Our target is the addiction module antitoxin RelB from Candidatus Peregrinibacteria. The site we are looking at brings together a helix, the loop that follows it, and nearby strands with their connecting turn.

The target sequence: MAFRSSAKRDLARIARPLRRTILAACRDVFDDWAIGKPLRGPLSGYRMHRAGVYRILYAVRESASIEIVAIGHRKDIYERVTK

We start from this antibody Fv: VH: QVQLVQSGAEVKKPGSSVKVSCKASGYTLTSRLVHWVRQAPGQGLEWMGWINPTSGTAQYNEKFKGRVTITADKSTSTAYMELSSLRSEDTAVYYCARYRREVAYWGQGTTVTVSS VL: DIQMTQSPSSLSASVGDRVTITCKASQNISFFLAWYQQKPGKAPKSLISSASILASGVPSRFSGSGSGTDFTLTISSLQPEDFATYFCQQQYTPPRTFGQGTKVEIK

Heavy-chain residues carry H:, light-chain residues carry L:, and target residues have no prefix. Numbering is sequential along each chain. All the structures and outcomes you will meet are computed, and none is measured.

At the outset, the heavy chain faces the acidic Asp28, Asp31 and Asp32, along with Phe30 and Ile35. The light chain covers Trp33, Pro38, Arg47 and the stretch from Val60 to Ala64. We compare each variant with the parent, meaning the best design so far.

## Heavy chain, position 99

We begin in CDR-H3 with H:p.Tyr99Leu, and predicted affinity is about the same. Leucine rests against Asp32 as tyrosine does, so this contact seems to need neither the ring nor its hydroxyl. We keep the parent.

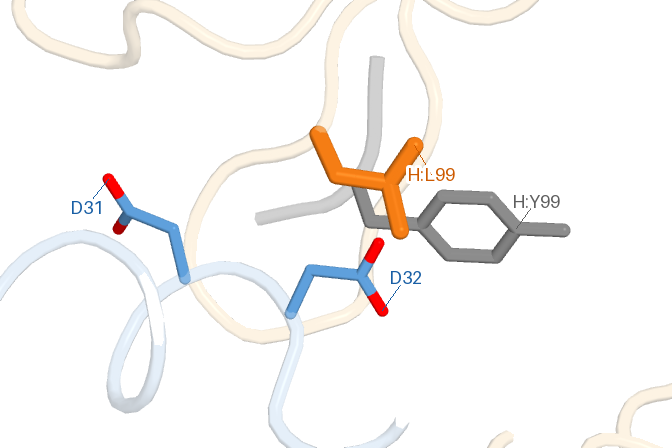
H:p.Tyr99Leu beside Asp31 and Asp32, with the old side chain gray, the new one orange and target residues blue. In every panel, a dashed line is a polar contact in that particular model; the description keeps to bonds found in a majority of the models.

## Heavy chain, position 101

With H:p.Arg101Tyr, predicted affinity is far lower. The parent's arginine lies against Phe30 and shares a backbone-to-backbone hydrogen bond with Asp31. The variant cannot be placed reliably on the target, so we have no new contacts to explain the drop, and we discard it.

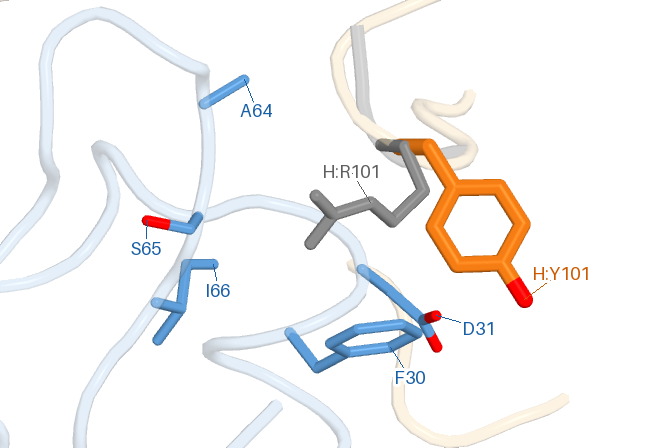
H:p.Arg101Tyr laid onto the parent's pose, near Phe30, Asp31 and Ala64.

## Heavy chain, position 102

One residue along, H:p.Glu102Gln makes predicted affinity far higher. Glutamate only grazes Ala64. Glutamine packs against Trp33 and hydrogen-bonds to the backbone of Phe30, Asp31 and Trp33, while its own backbone bonds to Asp31. Why might that help? An amide can donate hydrogen bonds where a carboxylate cannot, and it removes a negative charge from an acidic neighbourhood. This becomes the parent.

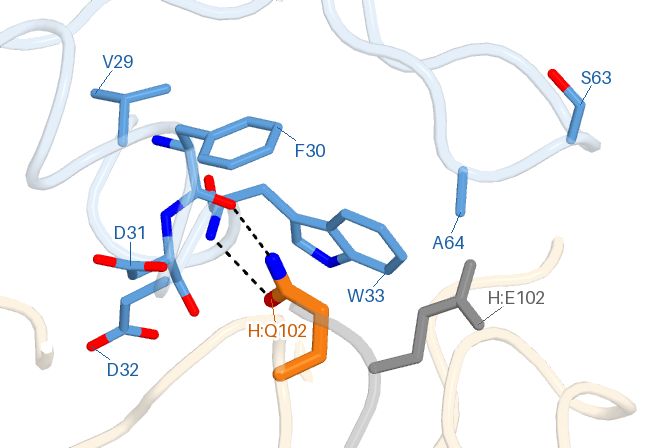
H:p.Glu102Gln with the target segment from Val29 to Trp33.

## Glycine at heavy 101

Predicted affinity is lower for H:p.Arg101Gly, which we leave behind. Glycine retains a hydrogen bond to Asp31, but the backbone-to-backbone bond and the packing against Phe30 go. It may also make CDR-H3 too flexible.

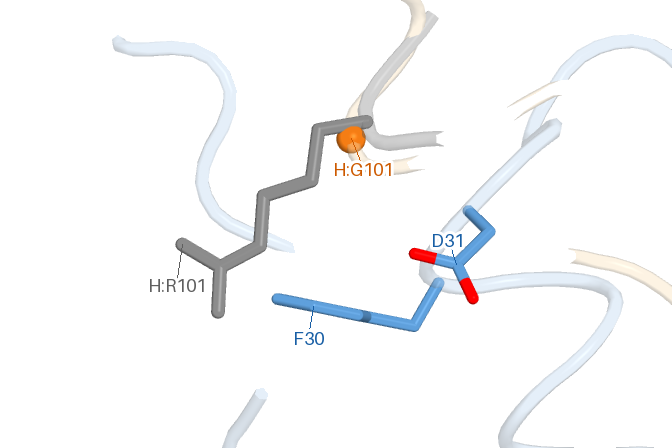
H:p.Arg101Gly next to Phe30 and Asp31.

## Glycine at heavy 102

Next, H:p.Gln102Gly gives lower predicted affinity. The glutamine's hydrogen bonds vanish, leaving a faint touch on Trp33, and CDR-H1 loses contacts too. Glycine is also uncharged, so the amide appears to offer something beyond neutrality. Glutamine stays.

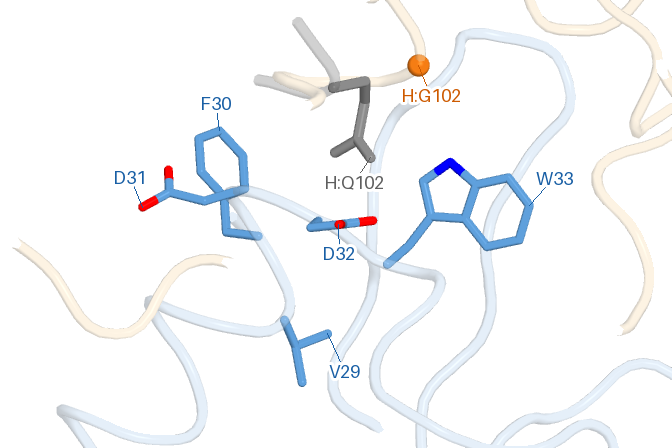
H:p.Gln102Gly alongside Phe30, Asp31, Asp32 and Trp33.

## Heavy chain, position 31

In CDR-H1, H:p.Ser31Tyr leaves predicted affinity lower. Serine's backbone bonds to Asp31, whereas tyrosine merely brushes Asp28. Neighbouring H:Arg32 gives up packing on Ala24 and Asp28 and forms a salt bridge with Asp31. Perhaps the bulky ring shifts how this loop sits on the helix. We keep serine.

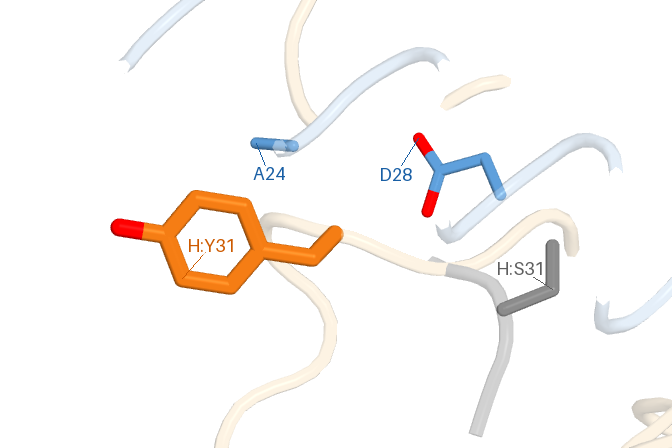
H:p.Ser31Tyr near Ala24 and Asp28, with the parent laid onto the variant's pose.

## Light chain, position 50

Turning to CDR-L2, L:p.Ser50Arg leaves predicted affinity essentially unchanged. Serine touches Trp33; arginine reaches Val60 and hydrogen-bonds to the backbone of Arg61 and Ala64. Meanwhile CDR-H3 loses bonds to Asp31 and Trp33, so gains and losses plausibly cancel. The parent stands.

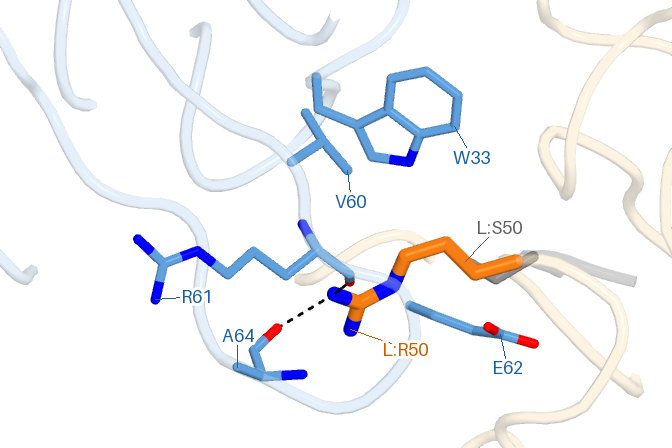
L:p.Ser50Arg among Trp33, Val60, Arg61 and Ala64.

## Light chain, position 96

For L:p.Arg96Trp, in CDR-L3, predicted affinity hardly moves. Tryptophan keeps the packing against Ala34 but cannot make arginine's salt bridge with Asp32. New contacts elsewhere, including H:Trp50 against Ile35, may compensate. The salt bridge looks replaceable, although we retain arginine.

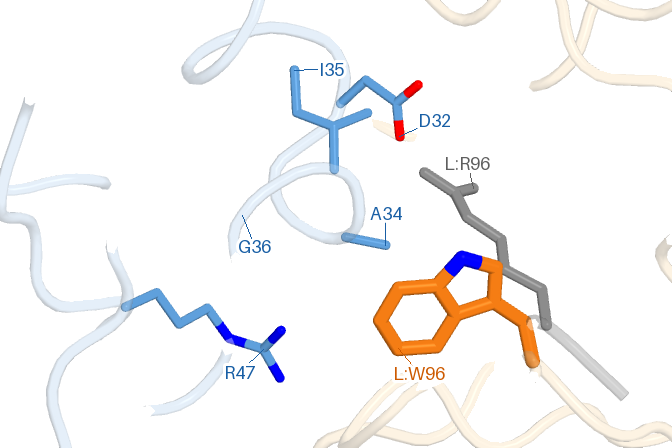
L:p.Arg96Trp near Asp32, Ala34 and Ile35.

## Heavy 35 and light 92

Together, H:p.His35Tyr + L:p.Tyr92Trp give much the same predicted affinity. Tyrosine takes over histidine's hydrogen bond to Asp32, while tryptophan preserves the packing on Pro38 and the backbone bond to Arg47. Each ring seems able to do its predecessor's job, though CDR-H1 sheds some contacts. Neither substitution is carried forward.

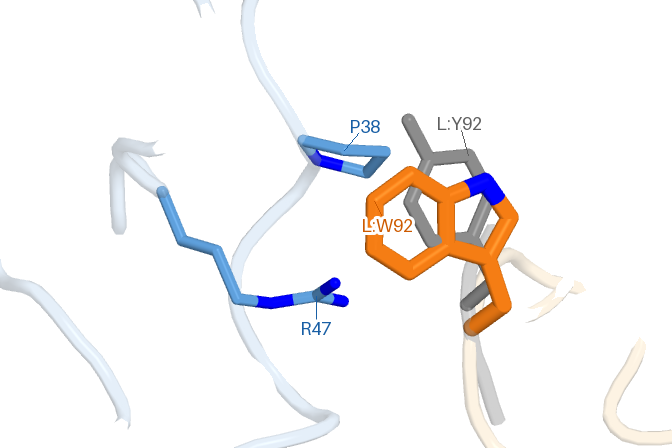
L:p.Tyr92Trp beside Pro38 and Arg47.

## Heavy 29 and 59

Predicted affinity stays level with H:p.Leu29Pro + H:p.Gln59Arg. Leucine and proline both just skim Asp31, and neither residue at H:59 makes a lasting target contact. These positions are probably too peripheral to matter much, and the parent remains.

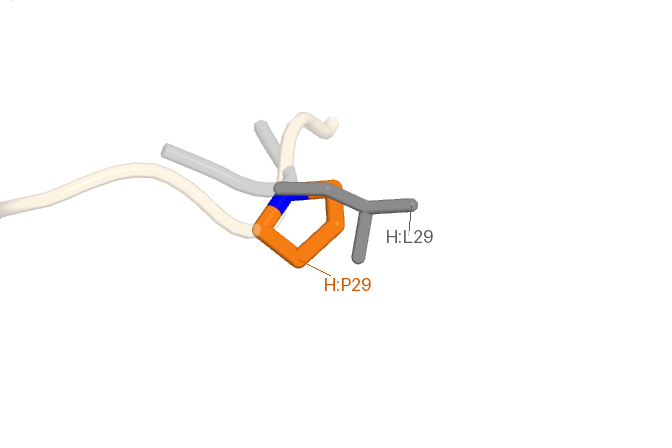
H:p.Leu29Pro, with no target residue close enough to be drawn.

## Heavy 32 and 102

Now take H:p.Arg32Tyr + H:p.Gln102Ile: predicted affinity is far lower. Arginine's packing on the helix and its salt bridge with Asp28 give way to a glancing contact with Asp31. Isoleucine still meets Trp33 but makes none of glutamine's hydrogen bonds. Both substitutions remove polar contacts from an acidic surface, and we cannot divide the blame. We reject the pair.

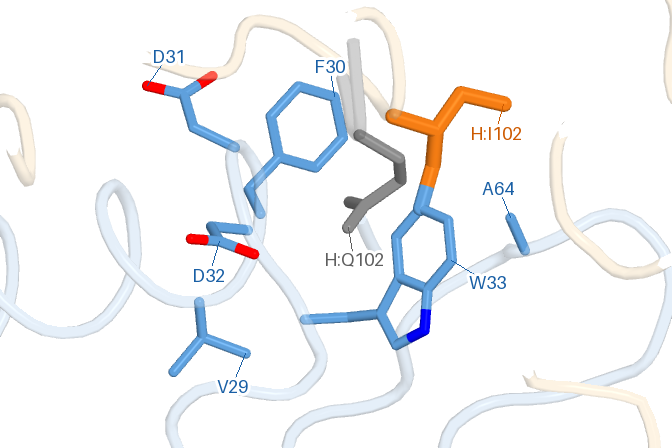
H:p.Gln102Ile facing Phe30, Asp31, Asp32 and Trp33.

## Heavy chain, position 54

In CDR-H2, H:p.Thr54Arg brings higher predicted affinity. Threonine has no stable contact, but arginine reaches the helix, lying against Ala24 and forming a salt bridge with Asp28. H:Arg32 leaves Ala24 and pairs with Asp31. A long, positive side chain seems well matched to these aspartates, and we have a new parent.

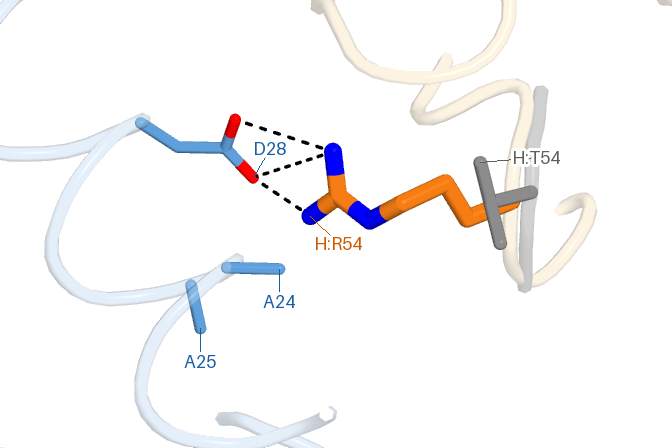
H:p.Thr54Arg with Ala24, Ala25 and Asp28.

## Heavy 31 and light 50

The combination H:p.Ser31Val + L:p.Ser50Ile has comparable predicted affinity. Valine loses serine's slight touch on Asp28. Isoleucine keeps the Trp33 contact and extends to Glu62 and Ala64, but CDR-H3 loses hydrogen bonds to Phe30 and Asp31. These effects may offset each other, and we adopt neither substitution here.

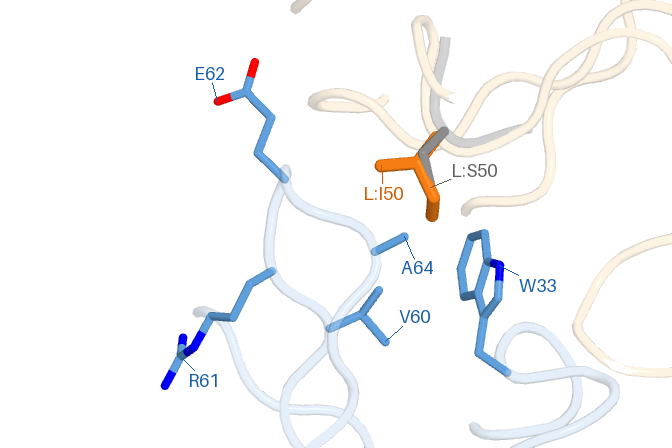
L:p.Ser50Ile among Trp33, Glu62 and Ala64.

## Histidine at heavy 101

With H:p.Arg101His, predicted affinity is about unchanged. Histidine keeps the backbone-to-backbone bond with Asp31 without packing against Phe30, so that packing looks dispensable. Recalling glycine and tyrosine, we might infer that this position needs a side chain that supports the loop without crowding it. Arginine stays.

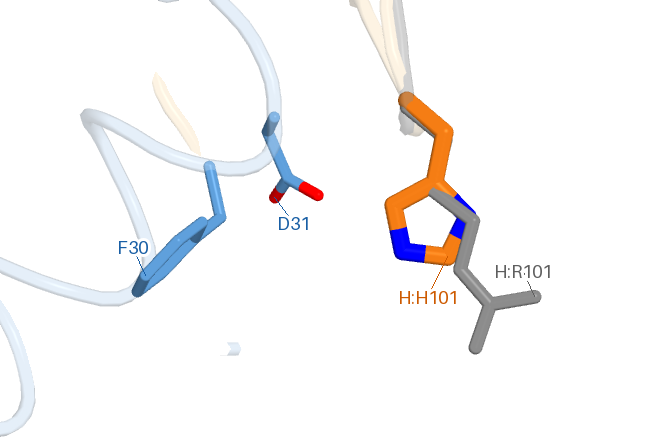
H:p.Arg101His beside Phe30 and Asp31.

## Light 32 and 50

For L:p.Phe32Tyr + L:p.Ser50Ile, predicted affinity is higher, and this becomes the parent. In CDR-L1, phenylalanine contacts Trp33, Arg47 and Val60; tyrosine keeps Arg47 and shifts toward Ala34. Isoleucine again spans Trp33, Glu62 and Ala64. L:Arg96 gains a hydrogen bond to the Ala34 backbone, while H:Gln102 loses some of its own. The light chain may fit more closely, but neither substitution is tested alone, so the credit belongs to the pair.

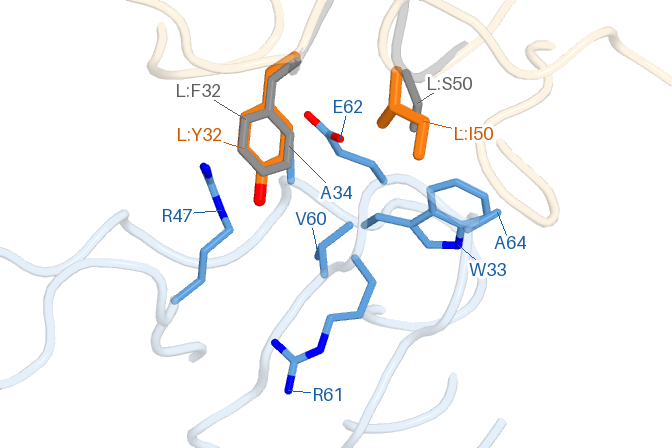
L:p.Phe32Tyr + L:p.Ser50Ile around Trp33, Ala34, Arg47, Glu62 and Ala64.

## Proline at light 50

L:p.Ile50Pro results in lower predicted affinity. Proline holds on to Trp33 and Ala64 but misses Glu62, and both L:Tyr32 and L:Arg96 lose contact with Ala34. CDR-H3 regains hydrogen bonds, apparently without making up the difference. Proline's constrained backbone may disturb the light-chain fit, so isoleucine remains.

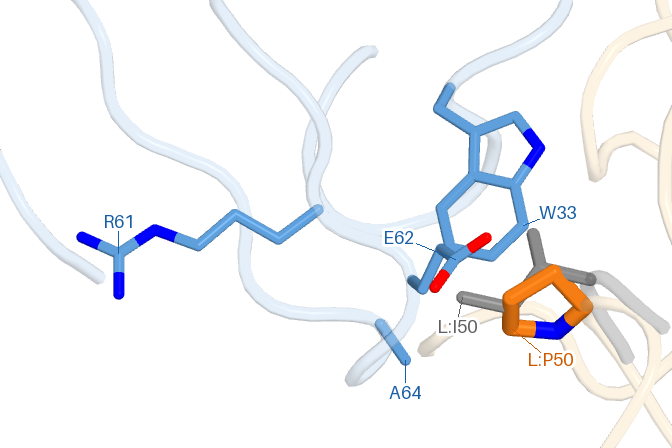
L:p.Ile50Pro near Trp33, Glu62 and Ala64.

## Leucine at light 92

With L:p.Tyr92Leu, predicted affinity is far lower, and we keep tyrosine. Leucine preserves both the Pro38 packing and the backbone bond to Arg47, so its own contacts do not explain the fall. Elsewhere, L:Tyr32 leaves Ala34 and H:Gln102 leaves Asp32. Since tryptophan is tolerated in an earlier pair, a broad aromatic face may be what matters.

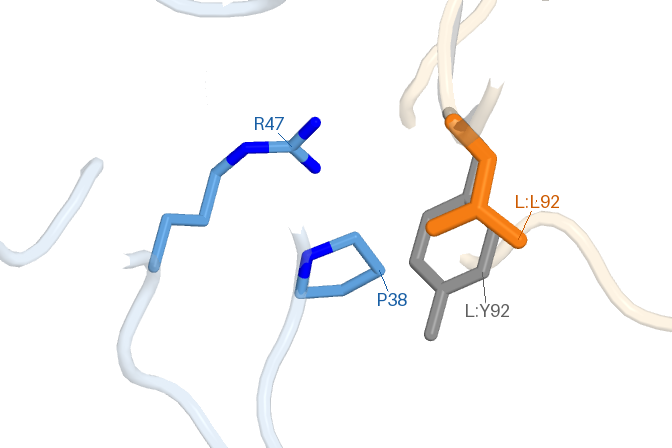
L:p.Tyr92Leu against Pro38 and Arg47.

## What this target asks of a binder

The best design overall carries H:p.Thr54Arg + H:p.Glu102Gln + L:p.Phe32Tyr + L:p.Ser50Ile. Its predicted affinity is far higher than at the start, and its interface is modelled with confidence.

Here is its sequence: VH: QVQLVQSGAEVKKPGSSVKVSCKASGYTLTSRLVHWVRQAPGQGLEWMGWINPRSGTAQYNEKFKGRVTITADKSTSTAYMELSSLRSEDTAVYYCARYRRQVAYWGQGTTVTVSS VL: DIQMTQSPSSLSASVGDRVTITCKASQNISFYLAWYQQKPGKAPKSLISIASILASGVPSRFSGSGSGTDFTLTISSLQPEDFATYFCQQQYTPPRTFGQGTKVEIK

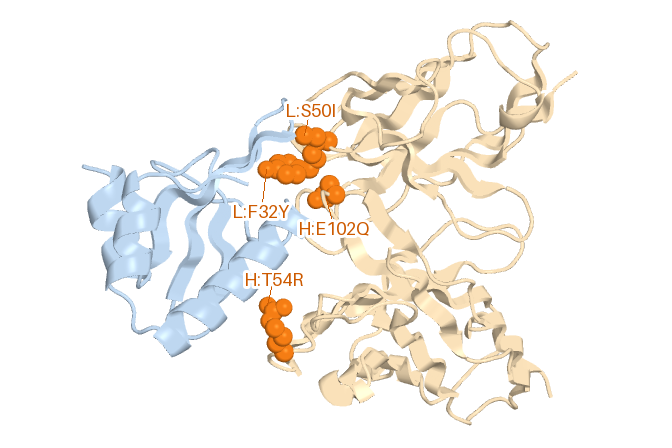
The whole final complex, with the target pale blue, the binder pale orange and side chains that differ from the start as orange spheres.

So what do the predictions favor? Along the acidic helix, they favor arginine at H:54 facing Asp28, with H:Arg32 retained beside Asp31. At H:102 they favor glutamine, a neutral hydrogen-bond donor that meets Trp33 and its backbone. Next door, H:101 takes arginine or histidine, with its backbone against Asp31.

On the light chain, they favor tyrosine at L:32 together with isoleucine at L:50, covering Trp33, Ala34, Arg47 and the Glu62 to Ala64 turn, plus an aromatic ring at L:92 over Pro38. There is more latitude at H:99 and L:96.

The predictions argue against glutamate or glycine at H:102, tyrosine or glycine at H:101, tyrosine at H:31, proline at L:50 and leucine at L:92, and against removing the polar side chains at H:32 and H:102 together.